# Substitutions in a minibinder against a YolD-like protein

Target, a YolD-like family protein from Bacillaceae: MTEWENLLRNWQLENKLLRVEYLTAKKGKSSFSGRLLQFYPDTRTLIFYMDDTKSVISLYLNQIENINAD

Starting minibinder, 88 residues: SEELQKKRQKELIEIIENNKEIAKKLVEAKKKAKSAEEKVEMLYQIILDAFEDDPKMFDEVKRIIRQANVTDEIVEKLLDIAEKAANQ

Co-folded model of the target and the binder:
Amino acid sequence: MTEWENLLRNWQLENKLLRVEYLTAKKGKSSFSGRLLQFYPDTRTLIFYMDDTKSVISLYLNQIENINAD
Amino acid sequence: SEELQKKRQKELIEIIENNKEIAKKLVEAKKKAKSAEEKVEMLYQIILDAFEDDPKMFDEVKRIIRQANVTDEIVEKLLDIAEKAANQ
């Protein structure tokens, strides 16, 4: 949806600190605090920098249960 | 803006061209990456790790990455540039 894409782009450009909750088949629910580096609308892929582990992770949008901007 | 994105992409190119250690790590990462997503993850991780001891540059490189809007095509270009830089 256009509003979702605009929200993600704004967070990316603003370097907004986000709390991300996501699901994996193996571990169930996981979470981190991080920043959105890139969003790829065609594949619905998000690339985050995880501040707490200093690591980069890619997630599909359908893996994300919740994103909170704090 | 599209002009800002092109500028930031050029800066990523320059970082790789001027840093043989980054270029060498990217060549190894290209061999190990199993997907387009993993290539992007490794690309950003290697570049950011190179500046972890310089907080101002680390923040600037993160800003460059966020503003570059790197596509899959640009990722492949950056990896090709890394191969050339590593082989000099």

Every structure and binding outcome described here was computed rather than measured.

The starting binder set helices 3 and 4 against the target's strands. Binder V40, Y44, L48, F58 and I65 covered a hydrophobic patch formed by target L37, I47, Y49 and V56. Around it, binder E37, E41 and Q45 hydrogen-bonded along the target strand from K54 to Y60, binder R66 reached target Q12 and N15, and the binder loop carrying N69 and V70 met target Q38 and Y40. Each candidate was built on the current lead, initially the starting design, and compared with it.

## E37A+I65K+R66K

Here E37A+I65K+R66K sharply lowered predicted binding. No reliable complex emerged. The original residues had engaged target Y60, L37, Q12 and N15. A lysine beside hydrophobic target L37 may have been costly, but the three effects could not be separated.

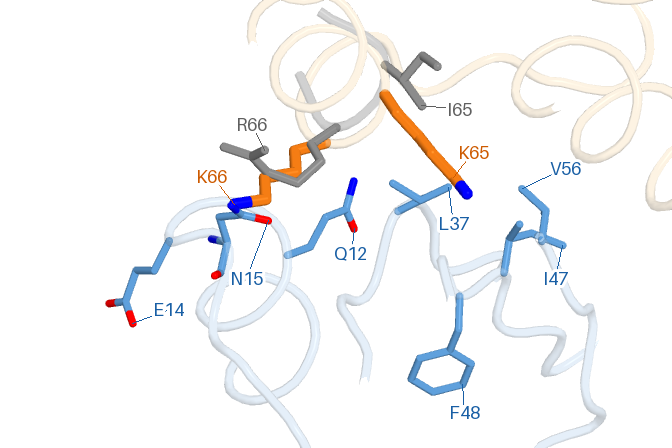
I65K and R66K overlaid on the earlier pose near target Q12, N15 and L37, with old side chains gray, new ones orange and target residues blue. In every panel, a dashed line is a polar contact in that particular model; the text follows the consensus of the predictions, so the two can differ.

## R66N+N69K

Computed for R66N+N69K: much weaker binding to the target. Binder R66 had hydrogen-bonded to target Q12 and N15, and binder N69 to target Q38. With both replaced, the binder's placement became uncertain.

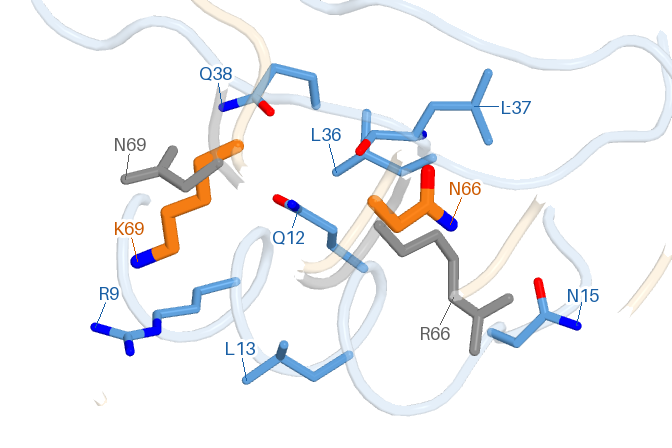
R66N and N69K overlaid on the earlier pose near target Q12, N15 and Q38.

## E41Q+T71S+D72N

Relative to the current lead, E41Q+T71S+D72N strengthened the modelled association, and the candidate became the lead. In helix 3, Q41 hydrogen-bonded to the backbone of target V56, whereas E41 had bonded to target S58. Binder S71 and N72 only grazed target Y40, and binder E37 exchanged its bond to target Y60 for contact with target T45. Shedding negative charge may have helped, though no substitution was isolated.

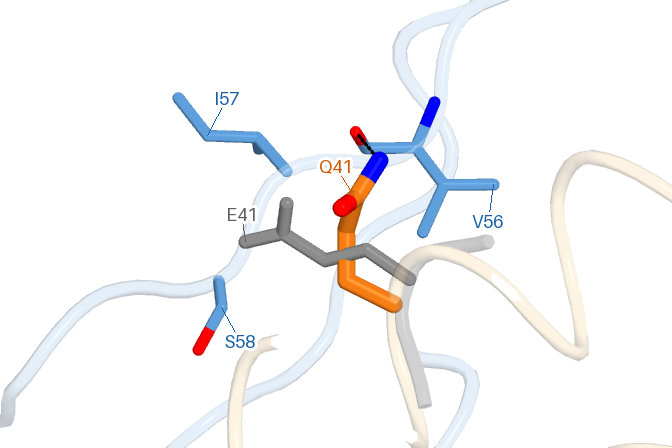
E41Q beside target V56, I57 and S58.

## V40K+F58Y

The predicted interaction between the target and the V40K+F58Y variant suffered badly. Binder V40 had rested against target Y40 and I47, and binder F58 against target Y49. The variant had no dependable binding mode, perhaps because a charge and a hydroxyl were hard to accommodate on this largely nonpolar surface.

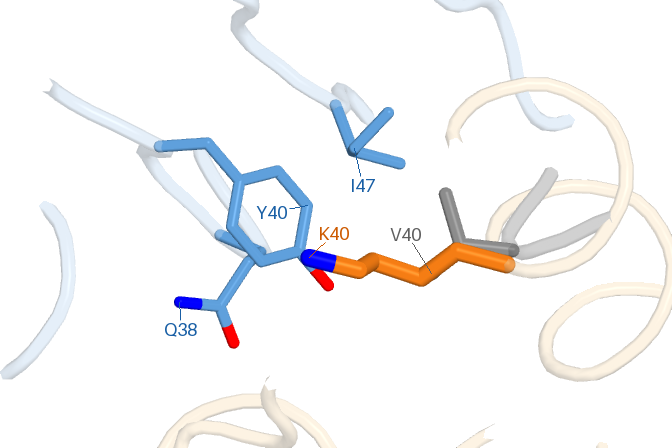
V40K overlaid on the earlier pose near target Q38, Y40 and I47.

## N69K

If tested, N69K would be expected to come out far behind the current lead. The loop asparagine had hydrogen-bonded to target Q38, which lysine merely brushed. Binder Y44 also lost contact with target I47 and V56, suggesting that the loop helped seat the hydrophobic core.

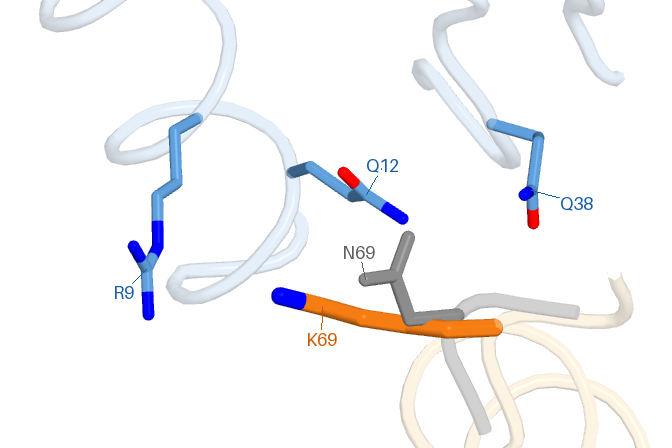
N69K beside target R9, Q12 and Q38.

## R66L

Here R66L greatly reduced predicted binding. From helix 4, arginine had lain against target Q12, N15 and L37, hydrogen-bonding to Q12 and N15. Leucine's side chain cannot form such bonds, which may explain why no credible complex was obtained.

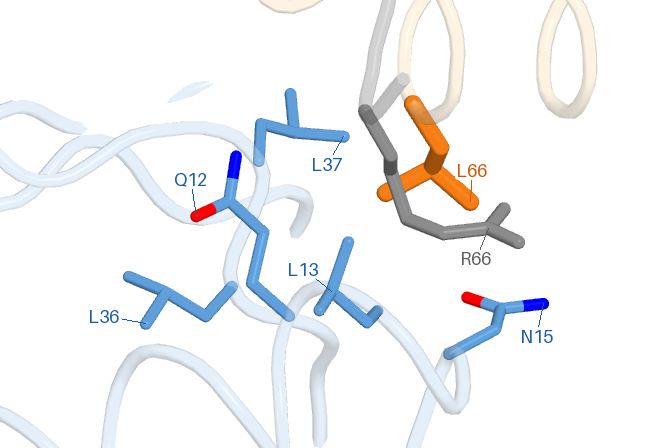
R66L beside target Q12, N15 and L37.

## Q41M+Y44G

Computed binding was far weaker for Q41M+Y44G. Methionine removed the amide that had bonded to the backbone of target V56, and glycine removed the ring covering target L37, I47 and V56. Glycine may also have destabilized helix 3. The binder's position was left unresolved.

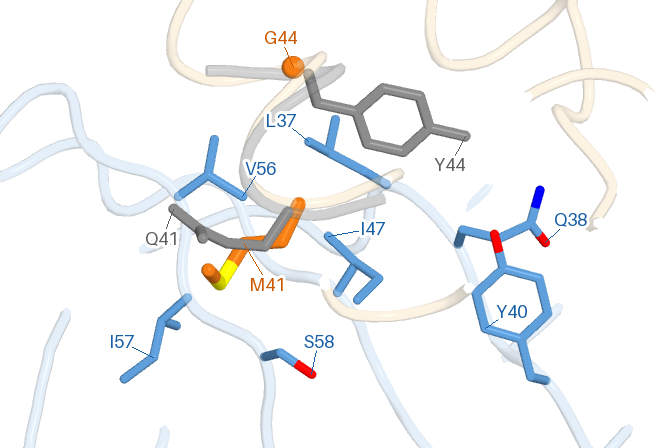
Q41M and Y44G near target L37, I47, V56 and I57.

## L48Y

Compared with the current lead, L48Y severely weakened the predicted association. Leucine in helix 3 had sat against target Y49. The tyrosine variant could not be placed reliably, possibly because its rigid ring needed more room than the site offered.

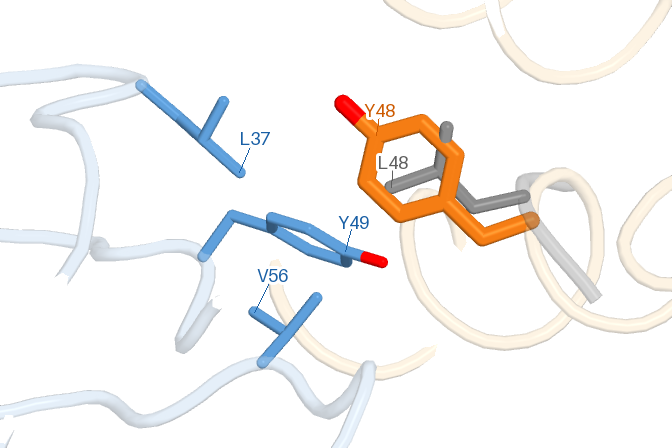
L48Y beside target L37, Y49 and V56.

## R66N

The modelled interaction with the target suffered heavily in the R66N variant. No trustworthy arrangement replaced arginine's contacts with target Q12, N15 and L37. Asparagine is polar but short and neutral, so polarity alone appeared insufficient.

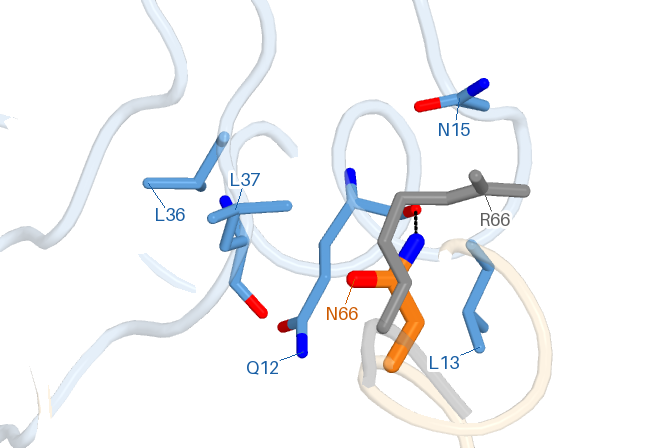
R66N beside target Q12, N15 and L37.

## Y44M

In a test, Y44M would be expected to finish ahead of the current lead, and it was carried forward. Methionine in helix 3 touched target L37, I47 and V56, just as tyrosine had, so the contacts did not explain the gain. A flexible, nonpolar chain may have fitted these aliphatic residues more closely.

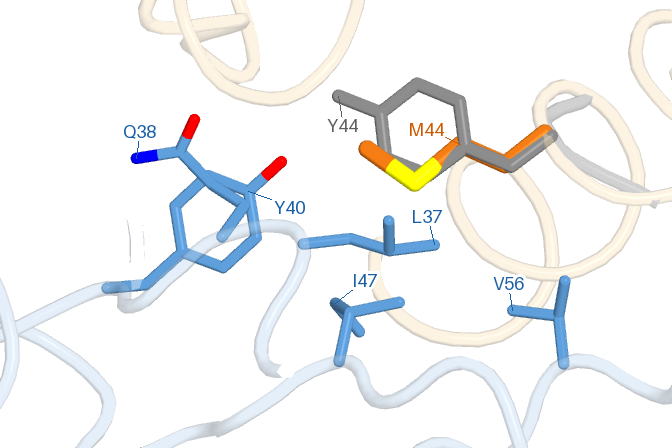
Y44M beside target L37, I47 and V56.

## R66S

Here R66S lowered predicted binding steeply. Serine kept the backbone-mediated bonding to target Q12 and contact with target L37, but lost target N15, probably for lack of reach. Binder K62 also came near the like charge of target R35, and a new bond from binder Q67 to the backbone of target L13 did not compensate.

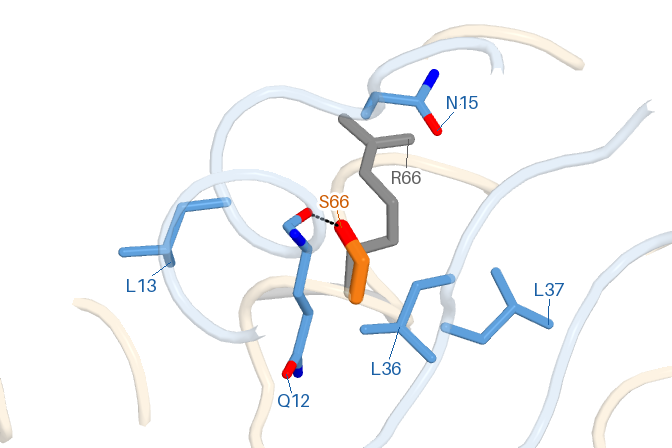
R66S beside target Q12, L13, N15 and L37.

## Q41M+L48M

Computed for Q41M+L48M: weaker binding to the target. Binder M41 lay along target V56, I57 and S58 without glutamine's hydrogen bond, while binder M48 preserved contact with target Y49. Binder M44 slipped off target I47, and binder E37 off target T45 and Y60. Either substitution could have been responsible.

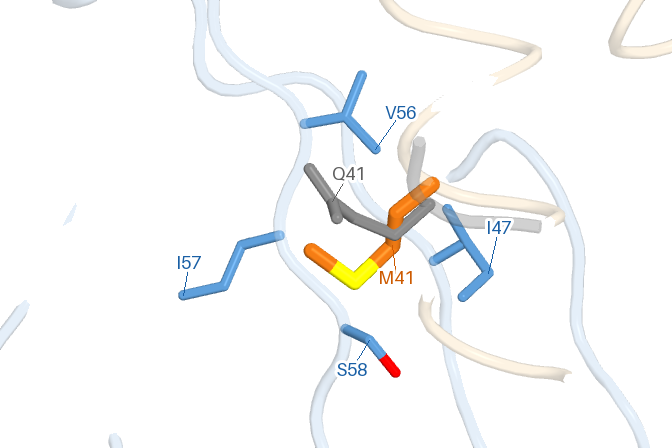
Q41M beside target V56, I57 and S58.

## E52Q+N72W

Relative to the current lead, E52Q+N72W greatly strengthened the predicted association, and both substitutions were kept. In helix 5, N72 had only skimmed target Y40, whereas W72 lay against target Y40, T43 and T45 and hydrogen-bonded to target D42. Indole offers both a broad face and an NH donor, which plausibly suited this mixed surface. Binder loop residue Q52 gained contact with target K54, and binder R66 bonded to the backbone of target L13. The gain belonged to the pair, since neither was tried alone.

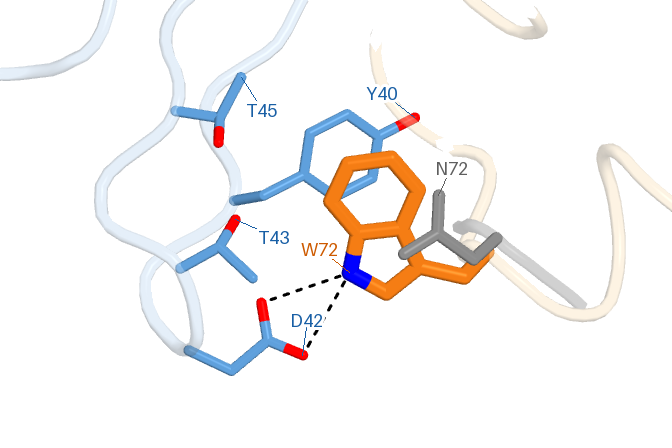
N72W beside target Y40, D42, T43 and T45.

## E37A+Q52F+N69E

The computed interaction between the target and the E37A+Q52F+N69E variant suffered greatly. Binder A37 lost the hydrogen bond to target Y60, and binder F52 made no lasting contact. Binder E69 formed a salt bridge with target R9 but gave up the bond to target Q38. The charge pair apparently could not offset these losses.

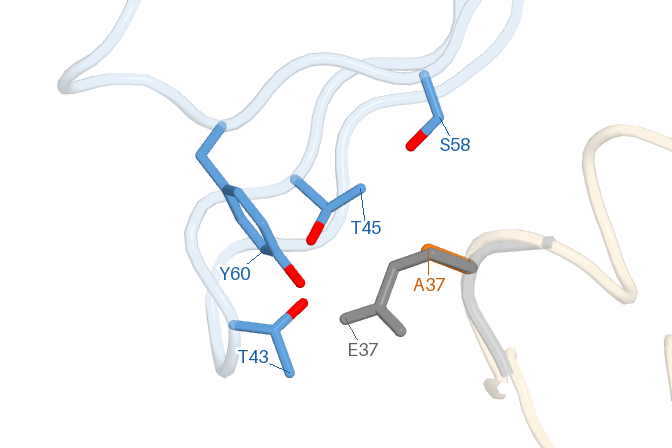
E37A near target T45, S58 and Y60.

## V40L+W72D

If tested, V40L+W72D would be expected to trail the current lead by a wide margin. The complex could not be modelled with confidence. Aspartate removed the indole and may have repelled target D42, while the larger leucine may have crowded target Y40 and I47.

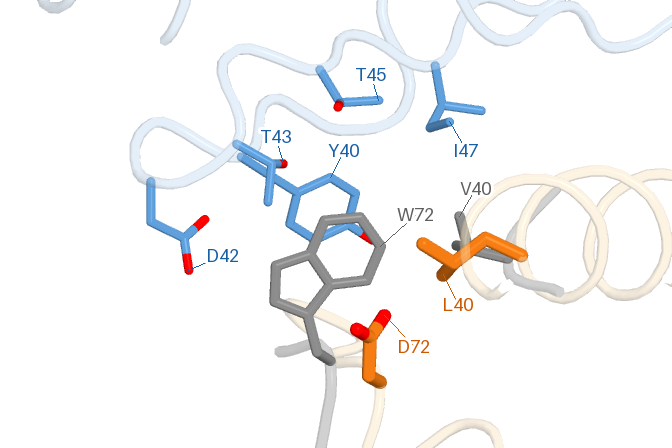
V40L and W72D near target Y40, D42, T45 and I47.

## Q41E+W72A

Here Q41E+W72A cut predicted binding sharply. Binder E41 bonded to the target backbone at S58 instead of V56. Binder A72 scarcely reached target Y40 and lost target D42, T43 and T45. This was consistent with a role for the indole, although both positions changed together.

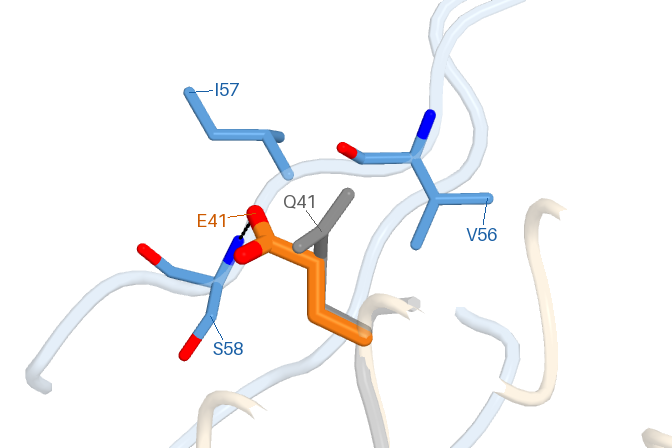
Q41E beside target V56, I57 and S58.

## M44I+Q67Y

Computed binding was much weaker for M44I+Q67Y. Binder I44 retained target V56 but lost target L37 and I47, perhaps because its branched chain lacked methionine's reach. Binder Y67 gained contact and a hydrogen bond with target L13, while binder N69 lost its bonds to target R9 and Q38.

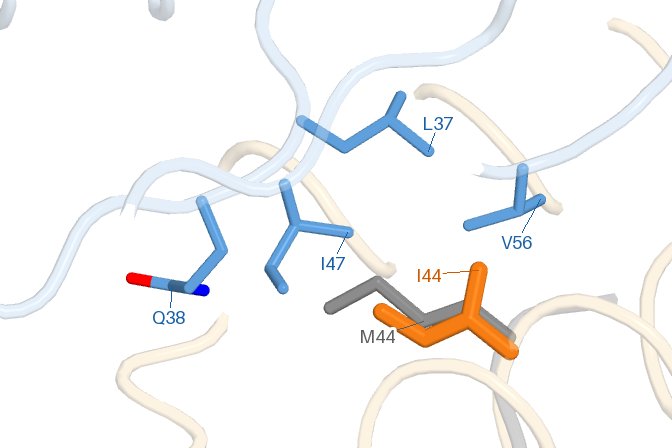
M44I near target L37, I47 and V56.

## N69I+V70Y

Against the current lead, N69I+V70Y greatly weakened the modelled association. Backbone hydrogen bonds to target Q38 and Y40 moved from binder position 70 to 69, and asparagine's bonds to target R9 and Q38 disappeared. Binder Y70 made only glancing contact, suggesting that the loop had shifted register.

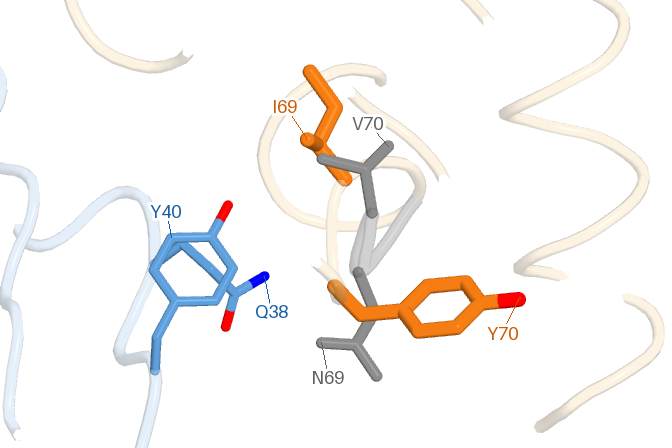
N69I and V70Y near target Q38 and Y40, with the old binder overlaid on the new pose.

## V70Y

Tested alone, V70Y would be expected to fall far behind the current lead. The loop backbone kept its bond to target Y40 but lost that to target Q38. Binder V40 also parted from target Y40, and binder E37 moved from target Y60 toward target T43, so the bulky ring may have displaced helix 3 as well.

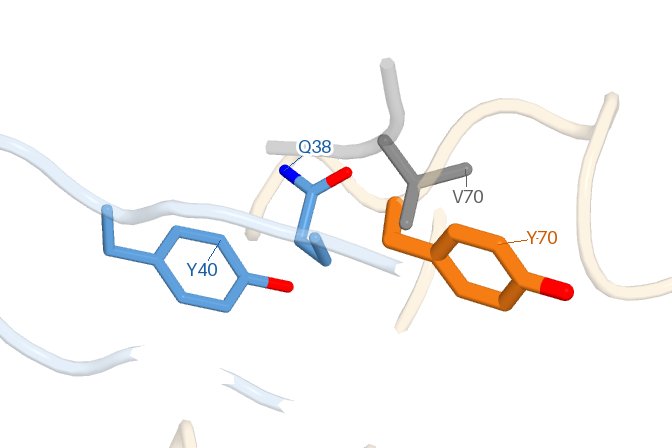
V70Y beside target Q38 and Y40.

## E41Q+Y44M+E52Q+T71S+D72W

The best design overall carried these five substitutions. It had a confidently modelled interface and was predicted to bind far better than the starting design.

Its sequence: SEELQKKRQKELIEIIENNKEIAKKLVEAKKKAKSAEEKVQMLMQIILDAFQDDPKMFDEVKRIIRQANVSWEIVEKLLDIAEKAANQ

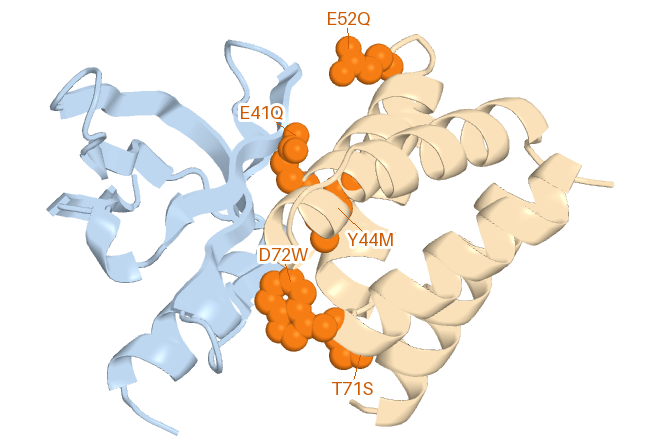
The final complex, with the target pale blue, the binder pale orange and side chains that differ from the start as orange spheres.

## What this target wants from a binder

The predictions favored closely fitted nonpolar side chains over target L37, I47, Y49 and V56, supplied by binder V40, M44, L48 and F58. Methionine outperformed tyrosine at binder position 44, the only gain traced to a single substitution.

Around that core, they favored hydrogen bonds, often involving backbone atoms. Binder Q41 and Q45 offered amides to the target strand at K54 and V56, and binder E37 reached target Y60. Binder position 66 called for arginine's long, hydrogen-bonding side chain beside target Q12, L13 and N15. In the binder loop, asparagine at 69 and a compact valine at 70 held target R9, Q38 and Y40. Binder W72 extended the interface over target Y40, D42, T43 and T45, with its benefit seen together with binder Q52.

The predictions argued most directly against leucine, asparagine or serine at binder position 66, lysine at 69, and tyrosine at 48 or 70. Combined substitutions also cautioned against lysine in the hydrophobic patch, glycine or isoleucine at 44, and small residues at 72. New contacts at the rim generally did not repay the loss of core packing or of the hydrogen bonds made by binder residues 66, 69 and 70.